Engineer: The target is a bacterial biotin carboxyl carrier protein subunit of acetyl-CoA carboxylase: MQEVKATMAGSVWKITVKPGEVVEEDQDIVILESMKMEIPIGAEDDGTVKEIKVAEGDFVNEGDVIAIIE

The starting binder is an antibody Fv: VH: EVQLQQSGADLVKPGASVKLSCTASGFTISKSFIHWVKQRPEQGLEWIGRIKTSTGKLKYDPKFQGKATITTDTSSNTAYLQLSSLTSEDTAVYYCASREFVDNKKIVYWGQGTSVTVSS VL: DIQMTQSPASLSASVGETVTITCRASGNIKGYLAWYQQKQGKSPQLLVYSASNLADGVPSRFSGSGSGTQYSLKINSLQPEDFGSYYCQHYLSNLITFGGGTKLEIK

This is the structural model for those sequences.
Amino acid sequence: MQEVKATMAGSVWKITVKPGEVVEEDQDIVILESMKMEIPIGAEDDGTVKEIKVAEGDFVNEGDVIAIIE
Amino acid sequence: EVQLQQSGADLVKPGASVKLSCTASGFTISKSFIHWVKQRPEQGLEWIGRIKTSTGKLKYDPKFQGKATITTDTSSNTAYLQLSSLTSEDTAVYYCASREFVDNKKIVYWGQGTSVTVSS
Amino acid sequence: DIQMTQSPASLSASVGETVTITCRASGNIKGYLAWYQQKQGKSPQLLVYSASNLADGVPSRFSGSGSGTQYSLKINSLQPEDFGSYYCQHYLSNLITFGGGTKLEIK
């Protein structure tokens, strides 16, 4: 099980996967927007998306869990 | 224009080693997964192994453990495959391939292949 | 170890026909299945990944389907450029394996 965490504070600009979707190592899960920069947040390993814990438009802090990959 | 350019054909003797190269242009390999694939004449594709270039993390098919060594040189944007203790079973075309995600779509770039012939 | 059994090994068909190639895994590969096309003397090219996602630039007459242990590649209305070899590949386990291939020839 893998917790995908925000690497910095920002707004969730885009969610690029859905629950049940298979993902590969380094595939983007969420793109954050911070200070007009796009910050991709990717999977660390292969897995299946179990849960997306955020919605587009949400604000997150560094370290917040965005998604669960199993 | 993205390209993986592989080194030229090799004719080698049994027992020798060979080091094949695969140079990228149009992208950098520093965040790539580089795979190597073998295809013997009139046979299918066999996966040899891959390297995650950002970490150096390797995986090999067990059949090639001890036969193949995959390395990279990011300063020259090049991946290498070294094959040791060559036999006639190593006569094949060897491909490099780079797995990428561009705009969240999977793309696999392939080199043109390098022919290795092992002759007695 | 997961083995991939691809069928048929060879297939003859005419332009305009629809063909289906199948691939069976010895264990559940959870949709981590790709299809590659290889024309004579050329490098393989990705057609489908994640069982059913068409790679960029691949014509819509190609489609992938399947789950678990059974997967298919369908080619509707064959064109002259579709003849060549096709390979399935799983990539779920710590061992990546290609199927044995299917040679698609013009009748």
């Amino acid at each position: 099980m893998q917790e995908v965490k925000a690497t910095m504070a920002g707004s969730v600009w885009k969610i690029t996967v859905k629950p049940g979707e298979v993902v590969e190592e380094d595939q983007d899960i969420v793109i954050l927007e911070s200070m007009k920069m796009e910050i991709p947040i990717g999977a660390e390993d292969d897995g299946t998306v179990k849960e997306i814990k955020v919605a587009e438009g949400d604000f997150v802090n560094e370290g917040d869990v965005i998604a669960i990959i199993e | 224009e993205v390209q993986l350019q592989q080194s030229g054909a090799d004719l080698v003797k049994p027992g020798a080693s060979v080091k094949l190269s695969c140079t990228a242009s149009g992208f950098t390999i520093s965040k790539s997964f580089i795979h190597w694939v073998k295809q013997r004449p009139e046979q299918g594709l066999e996966w040899i192994g891959r390297i995650k270039t950002s970490t150096g993390k390797l995986k090999y098919d067990p059949k090639f453990q001890g036969k193949a060594t995959i390395t990279t040189d990011t300063s020259s944007n090049t991946a290498y495959l070294q094959l040791s203790s060559l036999t006639s079973e190593d006569t094949a075309v060897y491909y490099c391939a780079s797995r990428e995600f561009v705009d969240n779509k999977k793309i696999v770039y392939w080199g043109q292949g390098t022919s290795v012939t092992v002759s007695s | 170890d997961i083995q991939m059994t691809q069928s048929p090994a060879s297939l003859s068909a005419s332009v305009g026909e629809t063909v289906t190639i199948t691939c069976r895994a010895s264990g559940n590969i959870k949709g981590y299945l790709a299809w590659y096309q290889q024309k004579q003397g050329k490098s393989p090219q990705l057609l489908v990944y994640s069982a059913s996602n068409l790679a960029d630039g691949v014509p819509s007459r190609f489609s992938g389907s399947g789950s678990g242990t059974q997967y298919s590649l369908k080619i509707n209305s064959l064109q002259p450029e579709d003849f060549g070899s096709y390979y399935c590949q799983h990539y779920l386990s710590n061992l990546i394996t290609f199927g044995g291939g299917t040679k698609l020839e013009i009748k």

What does the site look like?

Analyst: It centers on an acidic target loop containing E24, E25 and D26. HC and LC mark the binder's heavy and light chains, each numbered sequentially. HC R99 and HC K106 form salt bridges with target E24, and HC K52 with target E25 and D26. HC F33, HC F101 and LC Y91 rest against this loop, while LC Y32 lies on target V22. All structures and binding outcomes here are predictions, not measurements.

Engineer: Is the HC K106Y + LC S50I design predicted to be the better binder?

Analyst: No, predicted worse. Tyrosine cannot replace the salt bridge from HC K106 to target E24, and isoleucine adds bulk where LC S50 only grazes target V22. Either could hurt, but the design has no reliable pose to show new contacts.

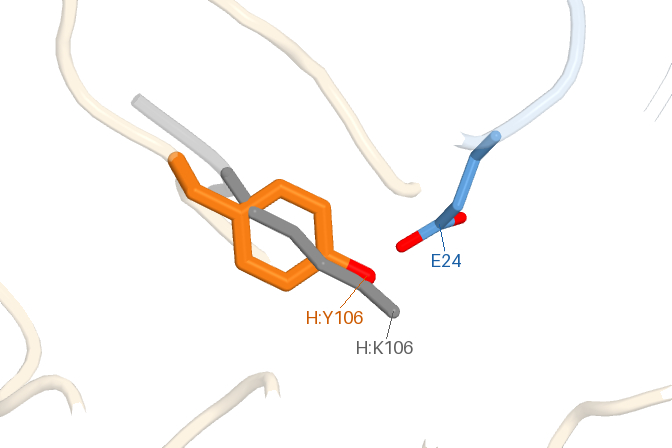
HC K106Y overlaid on the earlier pose near target E24, with the old side chain gray, the new one orange and target residues blue. Here and below, any dashes link polar atoms that lie close in one sampled model; the description keeps to bonds found in a majority of the models.

Engineer: Does HC F33Y + HC N104S make this a weaker binder?

Analyst: Yes, predicted weaker. HC F33 originally lies against target E25, and HC N104 hydrogen-bonds to the backbone of target T16. Neither replacement can be placed with confidence, so the cause is unclear.

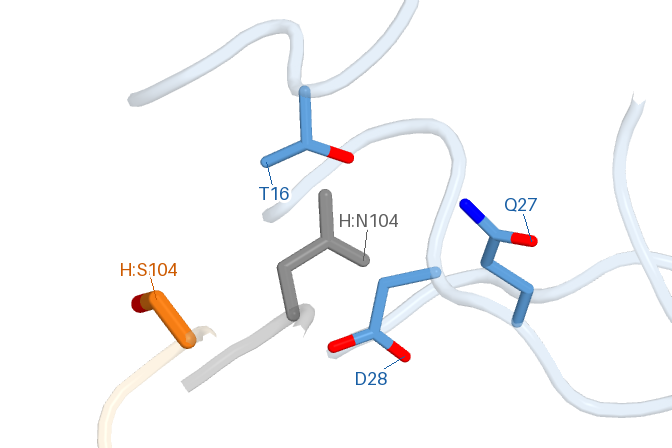
HC N104S overlaid on the earlier pose, with target T16, Q27 and D28.

Engineer: Should HC F33H + LC S50Y be considered a downgrade from the working design?

Analyst: Yes, a predicted downgrade. The ring against target E25 becomes smaller and more polar, while the residue near target V22 grows. The resulting pose is too uncertain to separate their effects.

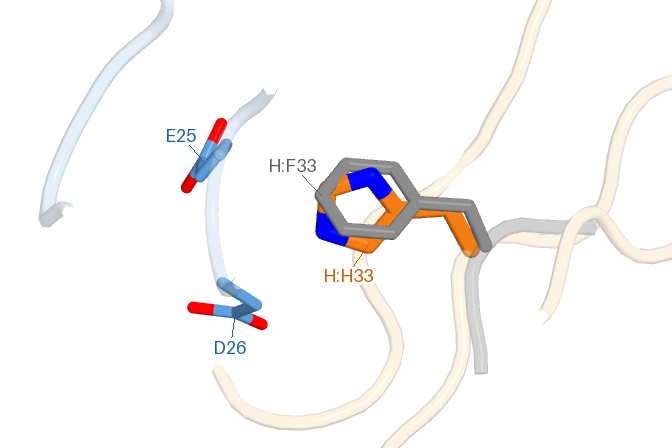
HC F33H overlaid on the earlier pose, with target E25 and D26.

Engineer: Which way does affinity move with HC K52N + LC Y32Q?

Analyst: Sharply downward in the prediction, with no dependable pose. Asparagine lacks the charge that pairs HC K52 with target E25 and D26. Glutamine replaces a tyrosine that covers target V22 and hydrogen-bonds to the backbone of target V23 and G47. Two anchors may be lost at once.

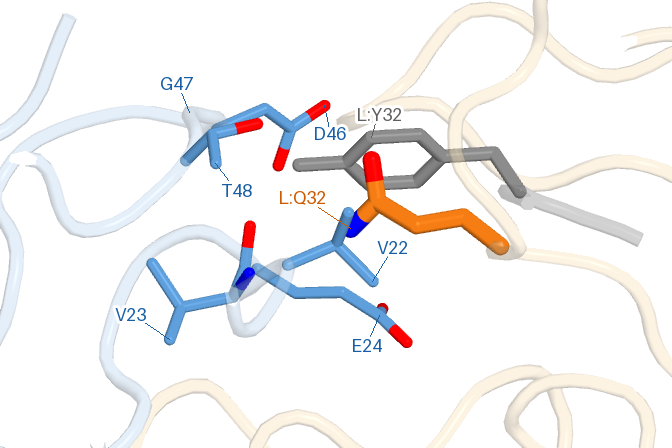
LC Y32Q overlaid on the earlier pose, with target V22, V23 and G47.

Engineer: Would you estimate that HC N104K + LC Y32F improves, impairs or maintains binding?

Analyst: It likely impairs it. Phenylalanine lacks the hydroxyl for bonding to target V23 and G47, and lysine may disturb the contact with target T16. The new contacts are unresolved.

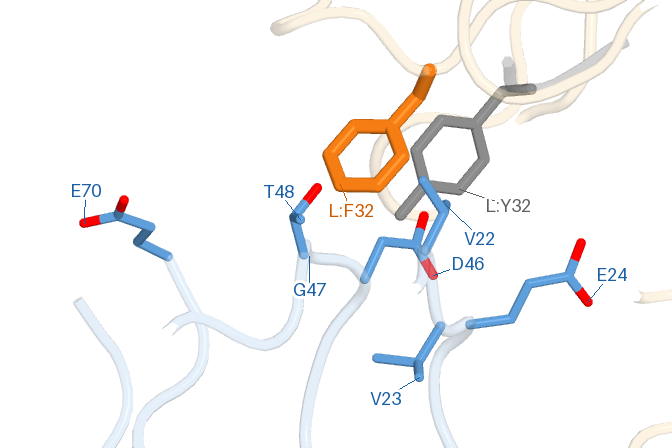
LC Y32F with target V22, V23 and G47.

Engineer: Is HC F33Y alone predicted to bind better?

Analyst: No, predicted worse. One added hydroxyl is enough to hurt. Perhaps it fits poorly where phenylalanine meets target E25, though no trustworthy pose confirms this.

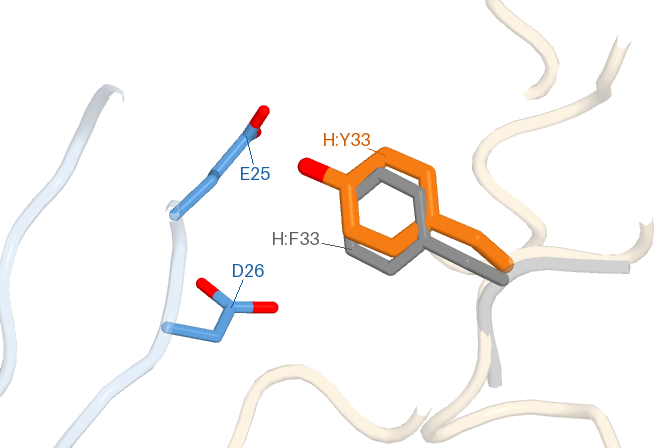
HC F33Y overlaid on the earlier pose, with target E25 and D26.

Engineer: Does HC F101M weaken binding?

Analyst: No, predicted binding is about unchanged. Phenylalanine rests on target E24 and Q27, whereas methionine finds no lasting contact and the binder sits differently. The contacts don't explain the tolerance, and the change is not kept.

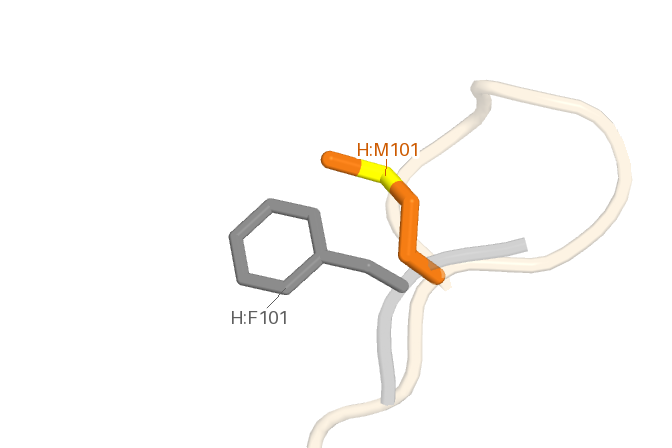
HC F101M, with the old binder overlaid on the new pose.

Engineer: Should we regard LC Y32W as a downgrade?

Analyst: Yes, a computed downgrade, with no clear pose. Tryptophan is aromatic too, but it is larger and probably cannot reproduce tyrosine's hydrogen bonds to the backbone of target V23 and G47.

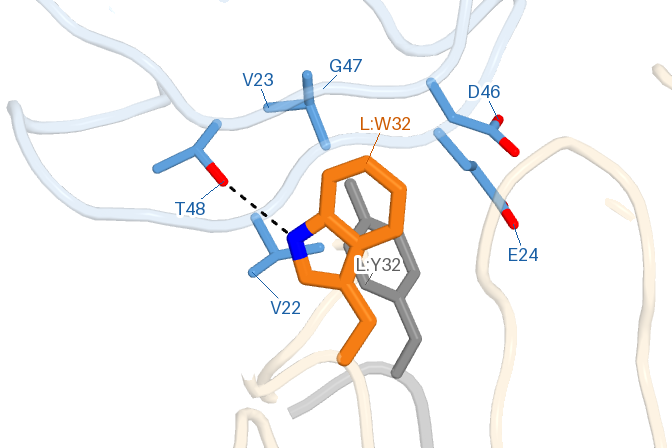
LC Y32W with target V22, V23 and G47.

Engineer: Where does affinity go with HC R99Y + LC Y32L?

Analyst: Downward, as modelled. HC R99 gives up the charge that pairs with target E24, and possibly its hydrogen bond to the target E25 backbone. LC Y32 loses both ring and hydroxyl. The new arrangement is uncertain, and neither change can be singled out.

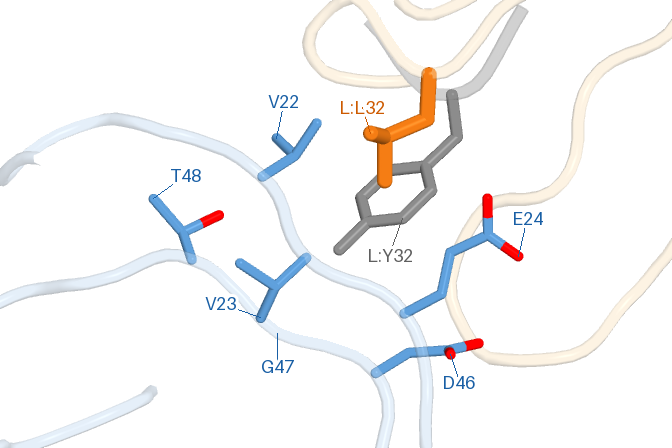
LC Y32L overlaid on the earlier pose, with target V22, V23 and G47.

Engineer: Do you expect HC F101K to improve, impair or maintain binding?

Analyst: It likely maintains it. The binder adopts another pose, with lysine against target P40 instead of phenylalanine against target E24 and Q27. That ring again appears replaceable, but the starting sequence remains the working design.

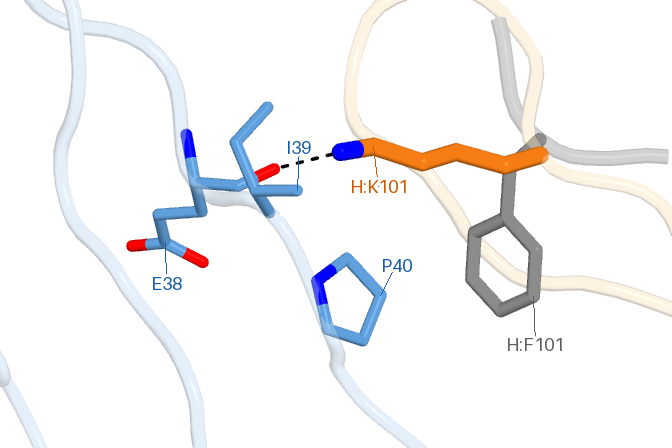
HC F101K with target E38, I39 and P40, the old binder overlaid on the new pose.

Engineer: Is HC R99Y + HC E100Y predicted to be the better binder?

Analyst: No, predicted comparable, and it is not kept. HC Y99 trades the salt bridge with target E24 for a hydrogen bond, while HC position 100 makes no stable contact either way. The pose shifts, and HC R50 gains a salt bridge to target D26 as HC K52 loses one to target E25. Gains and losses may cancel.

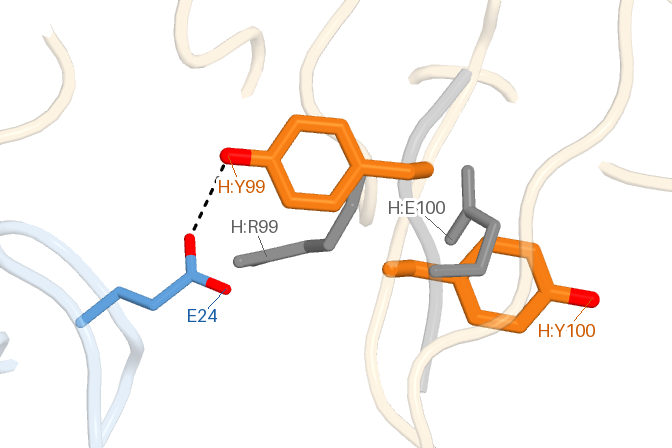
HC R99Y + HC E100Y with target E24, the old binder overlaid on the new pose.

Engineer: Does HC F33N + LC S50Y make a weaker binder?

Analyst: Yes, predicted weaker, and its placement is unclear. A ring disappears beside target E25 and another appears near target V22. Every design replacing HC F33 so far has fared worse, which casts suspicion on that change without clearing LC S50Y.

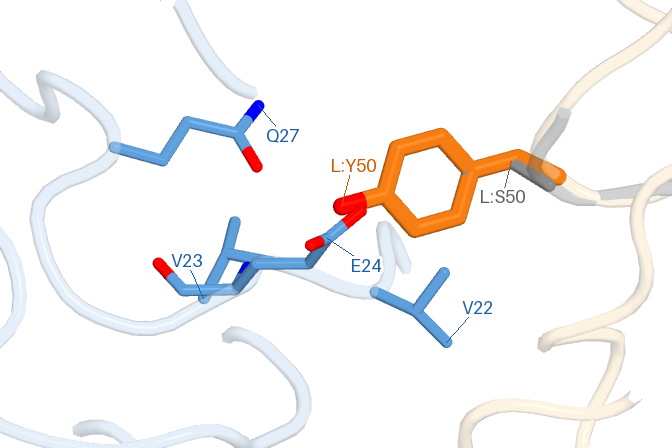
LC S50Y overlaid on the earlier pose, with target V22, V23, E24 and Q27.

Engineer: Should HC N104G + LC N94G count as a downgrade?

Analyst: No, a predicted upgrade, and it becomes the working design. HC G104 gives up the hydrogen bond to target T16 and merely brushes target E21. LC position 94, previously without a stable contact, now bonds through its backbone to target E25.

HC R50 and HC K52 gain salt bridges to target D26 and D28 respectively, while HC F33, HC K52 and HC R99 lose contacts with target E25. Glycine's flexibility may let the loops settle differently, though neither change is isolated.

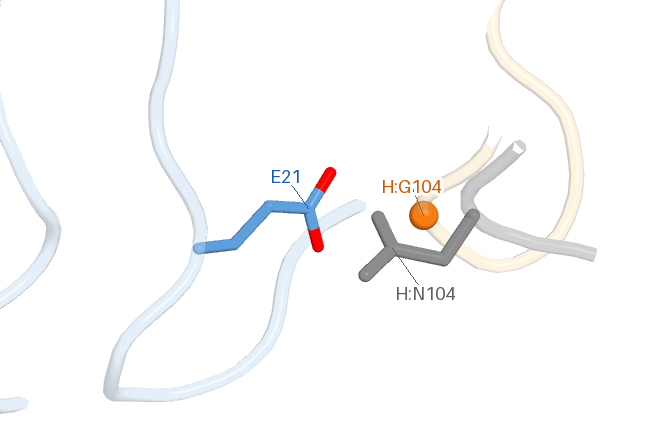
HC N104G with target E21, the old binder overlaid on the new pose.

Engineer: Which direction does affinity take with LC Y32F + LC S50R?

Analyst: Steeply downward, by prediction. LC R50 reaches further than serine, forming a salt bridge with target E21. LC F32 still touches target V22 and D46 but loses the hydrogen bonds to target V23 and G47. The pose shifts, restoring contacts with target E25 and breaking the recently gained bridges to target D26 and D28. The new charge pairs apparently cannot cover those losses.

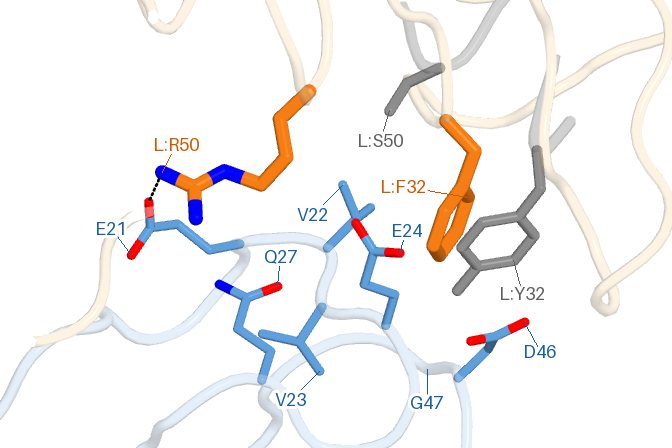
LC Y32F + LC S50R with target E21, V22, V23, D46 and G47.

Engineer: Estimate whether HC R99T improves, impairs or maintains binding.

Analyst: It likely improves it greatly, and it joins the working design. The salt bridge to target E24 goes, and threonine makes no persistent contact. Yet HC K31 now meets target I31, HC F33 meets target Q27, and LC Y32 meets target E24. A shorter side chain may let the surfaces fit more closely, which bulky tyrosine would not have offered.

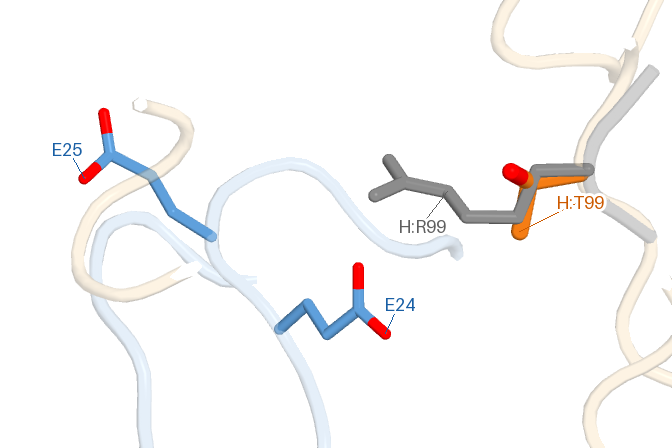
HC R99T with target E24 and E25.

Engineer: Is HC K31R + LC S50Y predicted to bind better?

Analyst: Yes, predicted better, and both changes are kept. HC R31 retains the contact with target I31 and adds a salt bridge to target E38, despite the like charge of target K14 nearby. LC Y50 lies against target V22, where serine had no firm contact. Either could help. The earlier designs with LC S50Y also replaced HC F33 and had a different background, which may explain their losses.

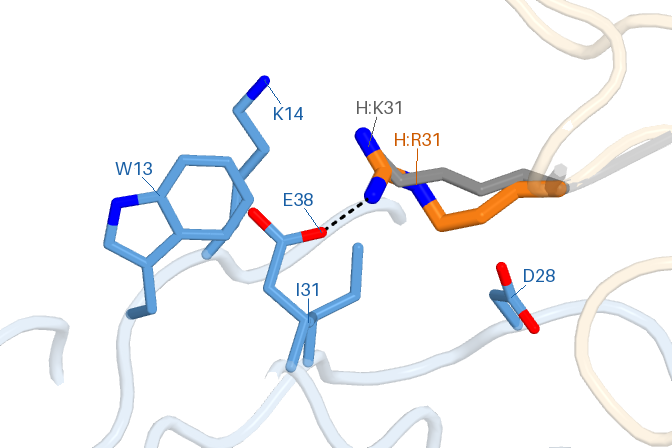
HC K31R with target K14, I31 and E38.

Engineer: Which design is best overall?

Analyst: That last one, carrying HC K31R + HC R99T + HC N104G + LC S50Y + LC N94G. Its interface is modelled with confidence, and it is predicted to bind far better than the start: VH: EVQLQQSGADLVKPGASVKLSCTASGFTISRSFIHWVKQRPEQGLEWIGRIKTSTGKLKYDPKFQGKATITTDTSSNTAYLQLSSLTSEDTAVYYCASTEFVDGKKIVYWGQGTSVTVSS VL: DIQMTQSPASLSASVGETVTITCRASGNIKGYLAWYQQKQGKSPQLLVYYASNLADGVPSRFSGSGSGTQYSLKINSLQPEDFGSYYCQHYLSGLITFGGGTKLEIK

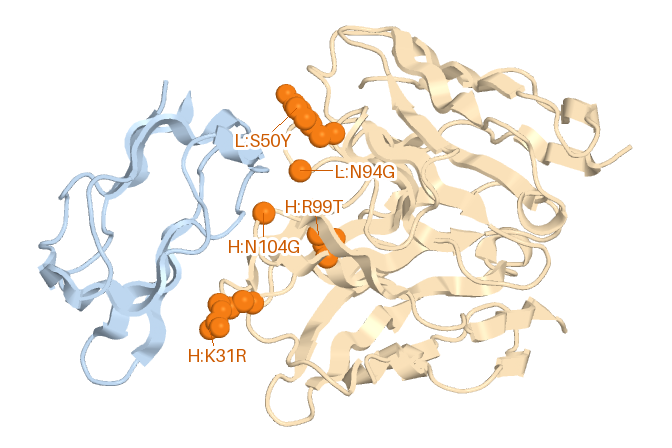
The final complex, with the target pale blue, the binder pale orange and side chains that differ from the start as orange spheres.

Engineer: What does this target want from a binder?

Analyst: The predictions favor positive side chains around its acidic loop: HC K106 for target E24, HC K57 and HC K59 for target E25, HC R50 and HC K57 for target D26, and HC K52 for target D28. HC R31 extends this to target E38.

They also favor aromatic packing, especially phenylalanine at HC 33 against target D26 and Q27, and tyrosine at LC 32, whose hydroxyl reaches the target backbone. LC Y50 covers target V22, while LC Y91 and the more replaceable HC F101 lie on target E24. Small residues appear to help the fit: threonine at HC 99 and, as a pair, glycines at HC 104 and LC 94.

The predictions argue against replacing HC F33 or LC Y32, even with similar rings, and against assuming that every salt bridge helps. At HC 99, they favor a short neutral side chain over one that makes a charge pair.